The binder covered a largely helical surface of a DNA-binding MarR family transcriptional regulator from Pseudoxanthomonas winnipegensis, where aromatic and aliphatic side chains lay among charged ones. All structures and binding outcomes here were computed predictions, not experimental measurements.

Target sequence: MDMKRALRNKKRDDRIDGLFAVERELRALLDRRLEPYGLTYSQYSLLRFINDPPVLESGAPAGPVHHGDIAHYFGFAPRTVTVAVNALVAKRLVQRTRSTVDGRTQELALSSKGQRVFAEATKAYDKTRTVFNALPRLHWTRLWDIIPNLLSEISNQGRMDTLKKSRE

Starting minibinder, 80 residues: MRRFFSGDGAEIDALLVALRLLRLAVADDDDDSPIASFLRRFLRTPPRGENPPRSQLRRVERVAAQSPEHRRVFSLLIFG

Folding the sequences together gives this model.
């Protein structure tokens, strides 16, 4: 069992570990570029949602964001959302106001400081696109063909491994 | 513009999400896991549009919208 996994892992080291390193280093680069603004990639992503929420299945109106919208869209527990939003409020990037329509709920919006920080952070985030200049467009096009094919093969092999496991 | 993955940086998000899904799928040893379920639905949900970074990102969003469990995987892809 352990030897079988070790051999599998060794083959992965030769072929796809480069893709995993790209993911790790790109996320690290984004965190580094957002750090001057007091943000992680996760915090930037939450500010982005609050600033310009996506259209929900219900055809959400162009209104303020509530904790429930974040919880629903990302599948977060309510406490997880509260903790994450509290951190942004403590940084004075997000403000909560009581809803004039429903006094039991709070509306979330970027503060004036949050709007300025988000705008500058977005410029830094967008500059990360220069990573794509490292390779010809054709090479990036090939990558977008390869990734779904790898995902398909991994799914098939997982199914085969489950069948072998059930026979043991 | 009411898309979560919008602006000039959406291609970055698409690459990060795709590569993290690949990594989680490789590491996953449980065909009944939420990641395995998400992956099967992703593969059965064809991309729409011609711009692969954005079409693949929308594909991920569509799978996420199908259930609370898939939304939790989607959050792992973004927030870790």
């Amino acid at each position: 069992m352990d030897m079988k996994r070790a051999l599998r892992n060794k083959k992965r080291d030769d072929r796809i570990d480069g893709l995993f390193a790209v993911e790790r280093e790109l996320r690290a680069l984004l965190d580094r570029r957002l750090e001057p603004y007091g943000l992680t990639y996760s915090q930037y992503s939450l500010l982005r949602f609050i600033n310009d929420p996506p259209v929900l299945e219900s055809g959400a109106p162009a209104g303020p964001v509530h904790h429930g919208d974040i919880a629903h869209y990302f599948g977060f527990a309510p406490r997880t959302v509260t903790v994450a939003v509290n951190a942004l409020v403590a940084k004075r990037l997000v403000q909560r106001t009581r809803s004039t329509v429903d006094g039991r709920t709070q509306e979330l919006a970027l503060s004036s400081k949050g709007q300025r920080v988000f705008a500058e952070a977005t410029k830094a985030y967008d500059k990360t696109r220069t990573v794509f200049n490292a390779l010809p467009r054709l090479h990036w096009t090939r990558l977008w063909d390869i990734i779904p094919n790898l995902l398909s093969e991994i799914s098939n092999q997982g199914r085969m491994d489950t069948l072998k496991k059930s026979r043991e | 513009m009411r898309r979560f993955f919008s602006g000039d940086g959406a291609e970055i998000d698409a690459l990060l999400v795709a590569l993290r899904l690949l990594r989680l799928a490789v590491a996953d040893d449980d065909d009944d896991s939420p990641i395995a379920s998400f992956l099967r639905r992703f593969l059965r949900t064809p991309p729409r549009g011609e711009n692969p970074p954005r079409s693949q990102l929308r594909r991920v969003e569509r799978v996420a919208a199908q259930s609370p469990e898939h939304r939790r995987v989607f959050s792992l892809l973004i927030f870790g």

Each mutant was made from, and compared with, the best design so far, called the incumbent. Substitutions always refer to the binder.

## Mutant 1: R2Y/D31E

Binder loop residue R2 lay against target P54, V55 and A62, and D31 against target T162. In the R2Y/D31E mutant, the predicted interaction was essentially preserved, and the incumbent stayed. Y2 met target P54, L56 and Y73 but lost a backbone hydrogen bond to V55, while E31 reached target G158 and R159. Gains and losses may have cancelled.

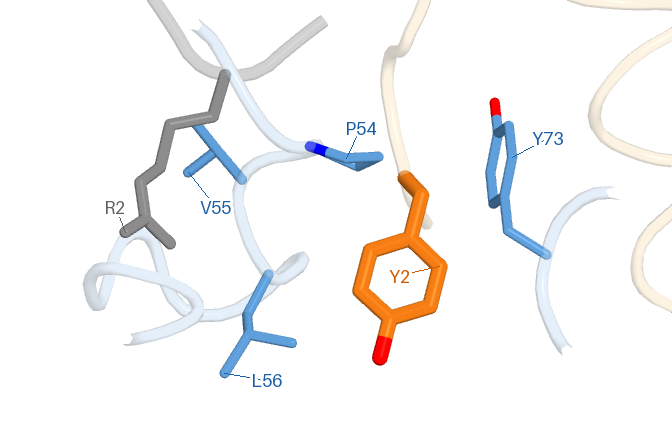
R2Y near target P54, V55, L56 and Y73, with the old binder overlaid on the new pose (old side chain gray, new orange, target blue). Here and below, any dashes link polar atoms that lie close in one sampled model; a bond that most other predictions lack is treated as absent in the text.

## Mutant 2: R3H/L15Q

Binder loop residue R3 grazed target D52 and P54, whereas L15, on helix 1, nestled among target L26, F132, W140 and W144. In brief, predicted binding was far worse. No reliable pose emerged. Burying a polar amide was a plausible cause, although neither substitution was isolated.

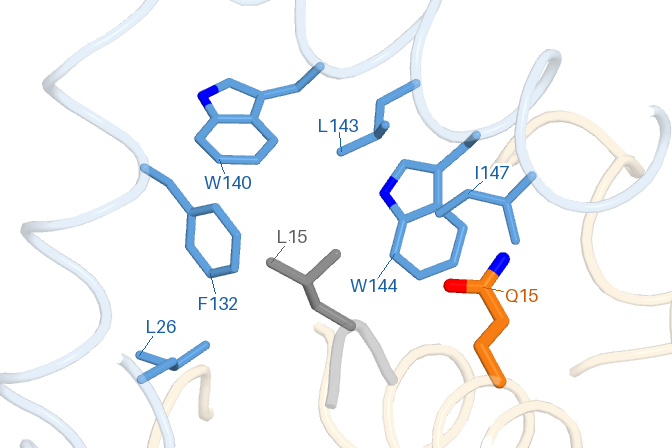
L15Q overlaid on the earlier pose, near target L26, F132, W140 and W144.

## Mutant 3: R23E

Binder R23, on helix 1, rested on target F20 and formed a salt bridge with target E23. With R23E, predicted binding fell sharply. The binder could not be placed confidently, probably because the new carboxylate repelled the target's.

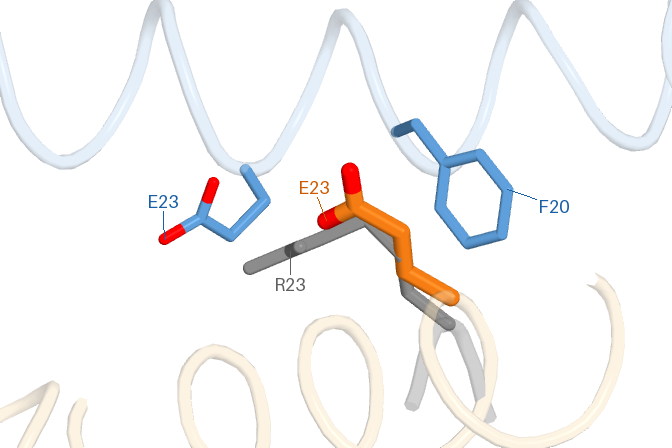
R23E near target F20 and E23.

## Mutant 4: D8N/R23N

Binder D8, just before helix 1, sat by the like-charged target D126, while R23 paired with target E23. The mutant's predicted affinity seemed about equal to the incumbent's, and it was not adopted. N8 kept a backbone hydrogen bond to target R129, and N23 still touched target F20. Either the salt bridge was dispensable or relief of repulsion offset its loss.

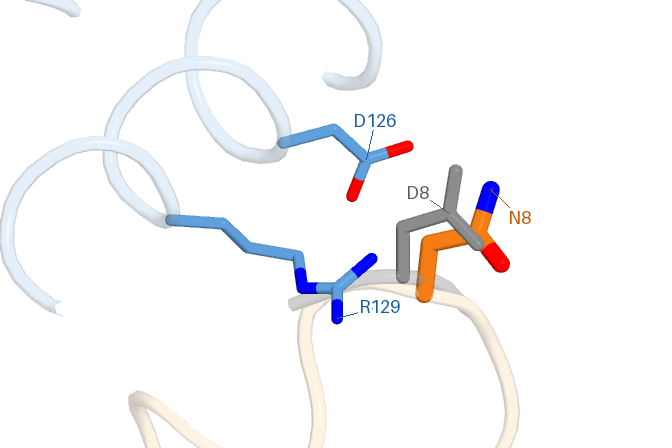
D8N near target D126 and R129.

## Mutant 5: V26I/L77Y

Binder V26, on helix 1, contacted target F20 and I154; the backbone of L77, on helix 4, hydrogen-bonded to target R27. Carrying both substitutions, the binder was expected to attach much less firmly. I26 added target I16, but Y77 lost the hydrogen bond and binder I78 left target F74. Helix 4 may have been disturbed, though either substitution could be responsible.

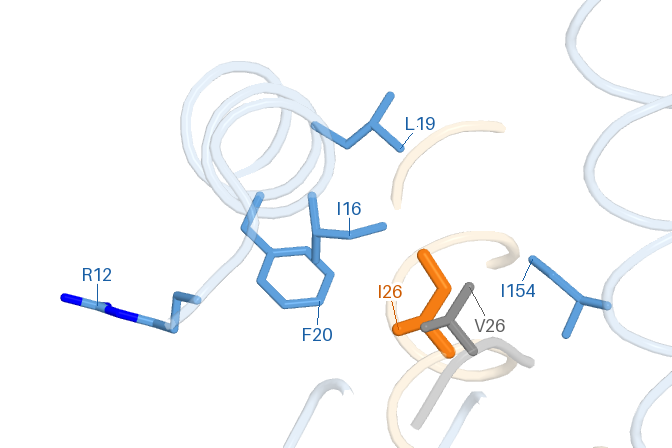
V26I near target I16, F20 and I154.

## Mutant 6: D8P

Proline replaced the binder's loop aspartate beside target D126 and R129. D8P outperformed the incumbent in predicted binding and was carried forward. P8 kept both contacts without the charge repulsion. Since asparagine had brought no gain alongside R23N, proline's rigidity may also have helped by ordering the entry to helix 1.

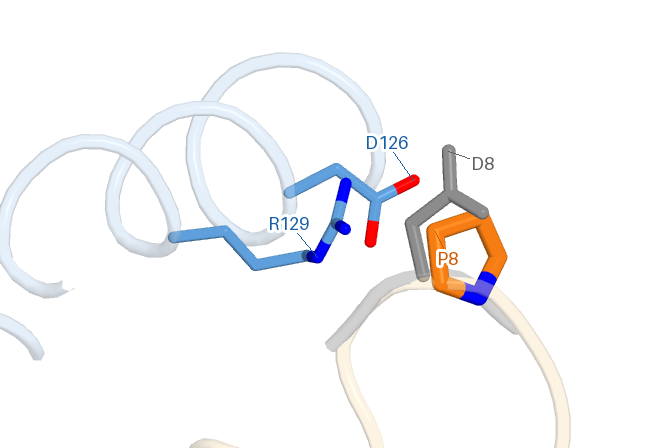
D8P near target D126 and R129.

## Mutant 7: D29S

Binder loop residue D29 had no consistent target partner. In the D29S mutant, the predicted interaction was greatly weakened. No dependable pose was found, and the contacts did not explain the loss.

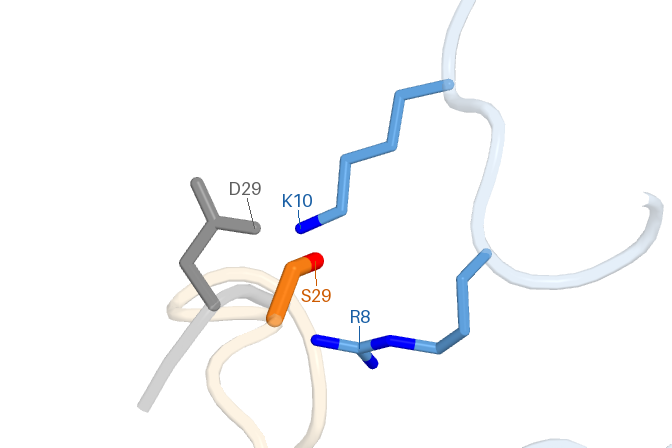
D29S overlaid on the earlier pose, near target R8 and K10.

## Mutant 8: F79I

Binder F79, on helix 4, sat among target S42, S45, F74 and F76. Put simply, the prediction for F79I was far worse. The complex could not be modelled confidently, suggesting that a shorter, branched side chain could not replace the ring against these aromatics.

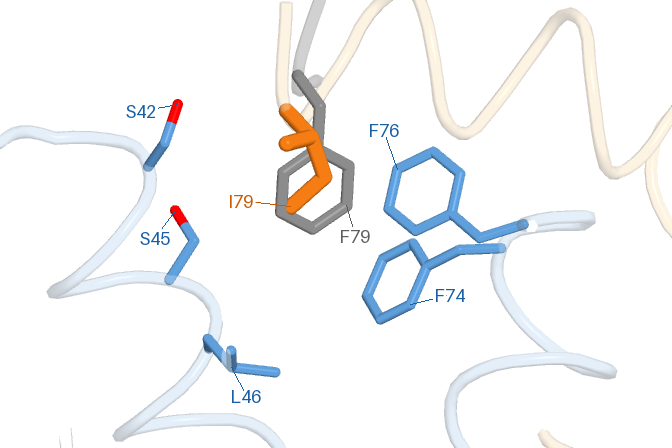
F79I near target S42, S45, F74 and F76.

## Mutant 9: L43I

Binder L43, on helix 2, touched target L151 and S152. With L43I, predicted binding stayed roughly level, and leucine was retained. I43 kept only target S152, suggesting some tolerance in packing here.

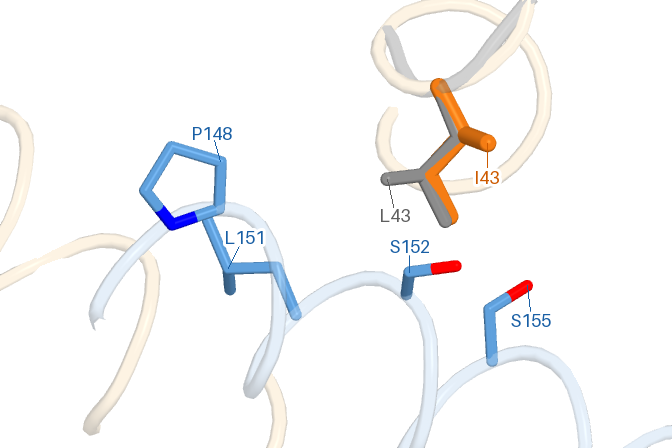
L43I near target L151 and S152.

## Mutant 10: D31P/P53A

Binder loop residue D31 hydrogen-bonded to target T162, and P53, on helix 3, leaned on target W144. Computed affinity appeared much the same, so the incumbent stood. P31 only brushed target T162, while A53 still met target W144. Neither the hydrogen bond nor the original proline ring seemed essential.

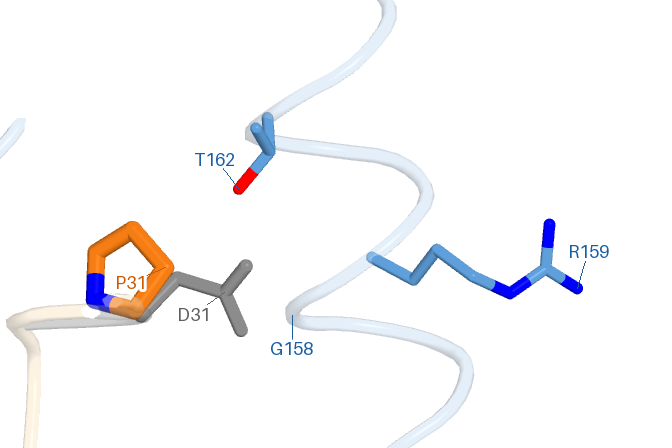
D31P near target G158, R159 and T162.

## Mutant 11: I12D/F79Y

Binder I12, on helix 1, lay among target L30, Y125, T128, R129 and F132; F79 occupied the site by target F74 and F76. With I12D/F79Y, the binder was predicted to hold far less firmly. No credible pose resulted. Burying aspartate was probably costly, but the tyrosine hydroxyl may also have contributed.

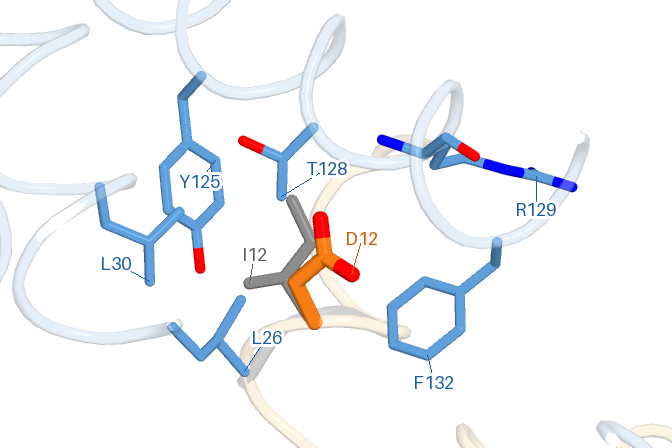
I12D near target L30, Y125, T128, R129 and F132.

## Mutant 12: P53L

Leucine replaced binder P53, which rested on target W144. P53L underperformed the incumbent in predicted binding. That contact survived, but binder L16 lost target Y41 and binder D31 lost target T162. As alanine had been tolerated alongside D31P, leucine's bulk may have shifted the binder.

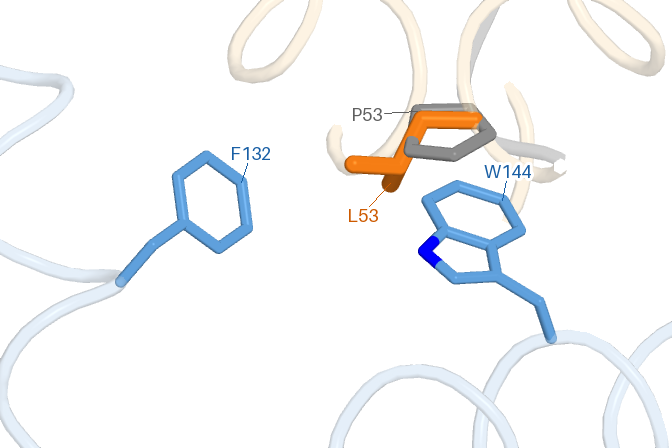
P53L near target F132 and W144.

## Mutant 13: P8W

Binder P8 touched target D126 and made a backbone hydrogen bond to target R129. In the P8W mutant, the modelled interaction was weakened. W8 lay against both residues without that bond, consistent with backbone geometry mattering more than side-chain size in this loop.

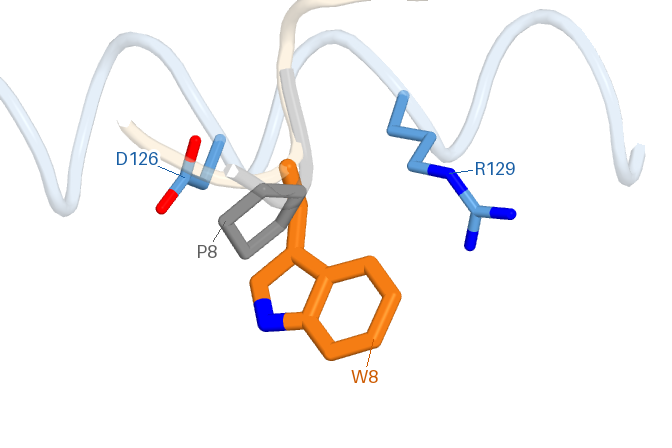
P8W near target D126 and R129.

## Mutant 14: L15E/L21V

On binder helix 1, L15 contacted target L26, F132, W140 and W144, and L21 met target L151. In short, predicted binding was much worse. E15 retained only target W140, whereas V21 kept its partner. A charge in the hydrophobic pocket was the likelier cause, though it was not tested alone.

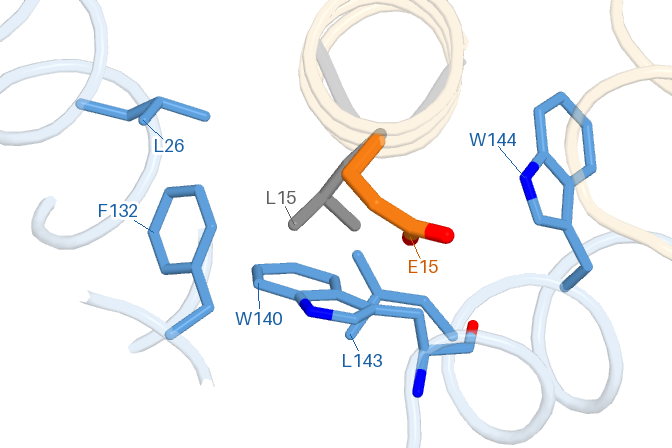
L15E near target L26, F132, W140 and W144.

## Mutant 15: M1S/Q56F

The binder's terminal M1 touched target V55, and Q56, on helix 3, touched target W144. With M1S/Q56F, predicted binding went up, and both substitutions were carried forward. S1 made only glancing contacts, while F56 spanned target W144, I147 and L151. Fuller coverage of this nonpolar patch could explain the gain, although M1S may have contributed.

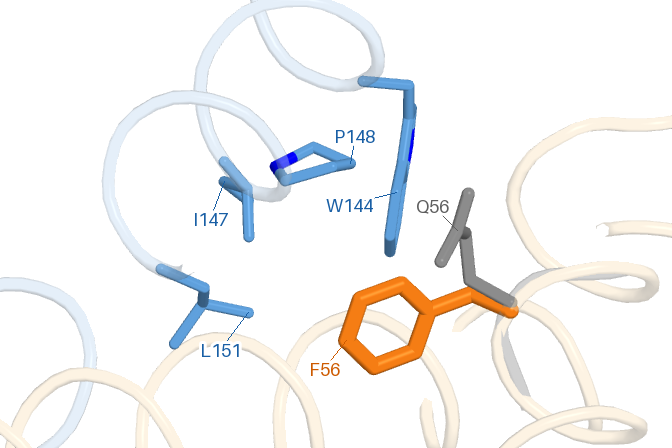
Q56F near target W144, I147 and L151.

## Mutant 16: F74L/I78V

On binder helix 4, F74 contacted target Y73 and F74, and the I78 backbone hydrogen-bonded to target R27. Predicted affinity seemed little changed, and the incumbent remained. L74 kept both aromatic partners and V78 lost the hydrogen bond. A bond gained between binder E61 and target Y73 perhaps compensated.

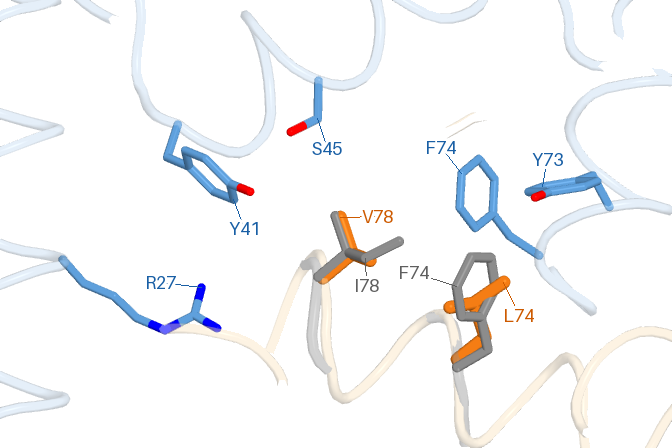
F74L/I78V near target R27, Y41, S45, Y73 and F74.

## Mutant 17: F74L

Binder F74, beside target Y73 and F74, was next replaced alone. Carrying F74L, the binder was expected to attach about as firmly, and the substitution was not kept. L74 retained only target Y73, to which binder E61 again hydrogen-bonded. A ring appeared unnecessary at this position.

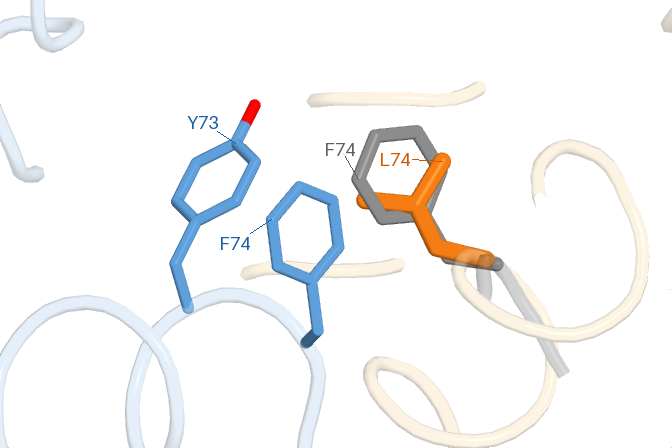
F74L near target Y73 and F74.

## Mutant 18: I35V/F74L

Binder I35, on helix 2, made no lasting target contact, while binder F74 adjoined target Y73 and F74. I35V/F74L roughly matched the incumbent in predicted binding and did not replace it. Contacts changed as with F74L alone, and V35 did not engage the target, which probably explained its lack of effect.

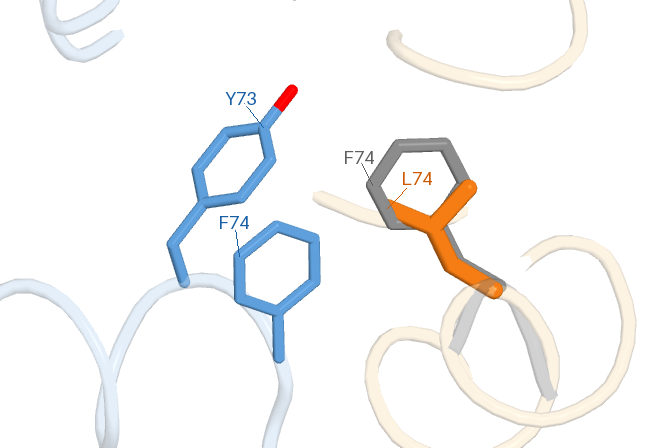
F74L, from I35V/F74L, near target Y73 and F74.

## The final design and the target's preferences

The best design was mutant 15, carrying M1S/D8P/Q56F. It had a confidently modelled interface and was predicted to bind better than the starting design.

Final sequence: SRRFFSGPGAEIDALLVALRLLRLAVADDDDDSPIASFLRRFLRTPPRGENPPRSFLRRVERVAAQSPEHRRVFSLLIFG

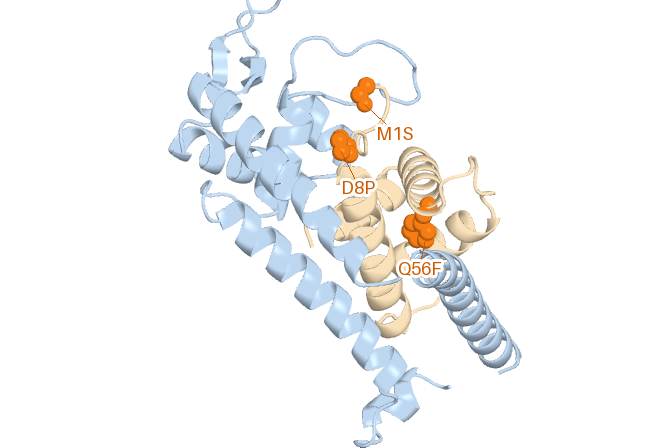
The final complex, with the target pale blue, the binder pale orange and the side chains changed by M1S/D8P/Q56F as orange spheres.

The predictions favored a hydrophobic face on binder helix 1, with I12 and L15 in the pocket lined by target L26, L30, F132 and W140. They also favored phenylalanine at binder position 79, against target F74 and F76, and proline at position 8. Binder F56, tested only with M1S, extended coverage of target W144, I147 and L151. Binder D13 and R20 formed salt bridges with target R48 and E23, respectively, but were never varied.

The predictions disfavored an acid at binder position 23, facing target E23, bulky replacements at 8 and 53, and isoleucine at 79. Double mutants with polar or charged residues at 12 or 15 fared very poorly, as did V26I/L77Y. Binder D29, which touched target K4 in the final model, was best retained, for reasons that remained unclear. Binder positions 2, 31, 35, 43, 74 and 78 tolerated the substitutions tried, without predicted gain.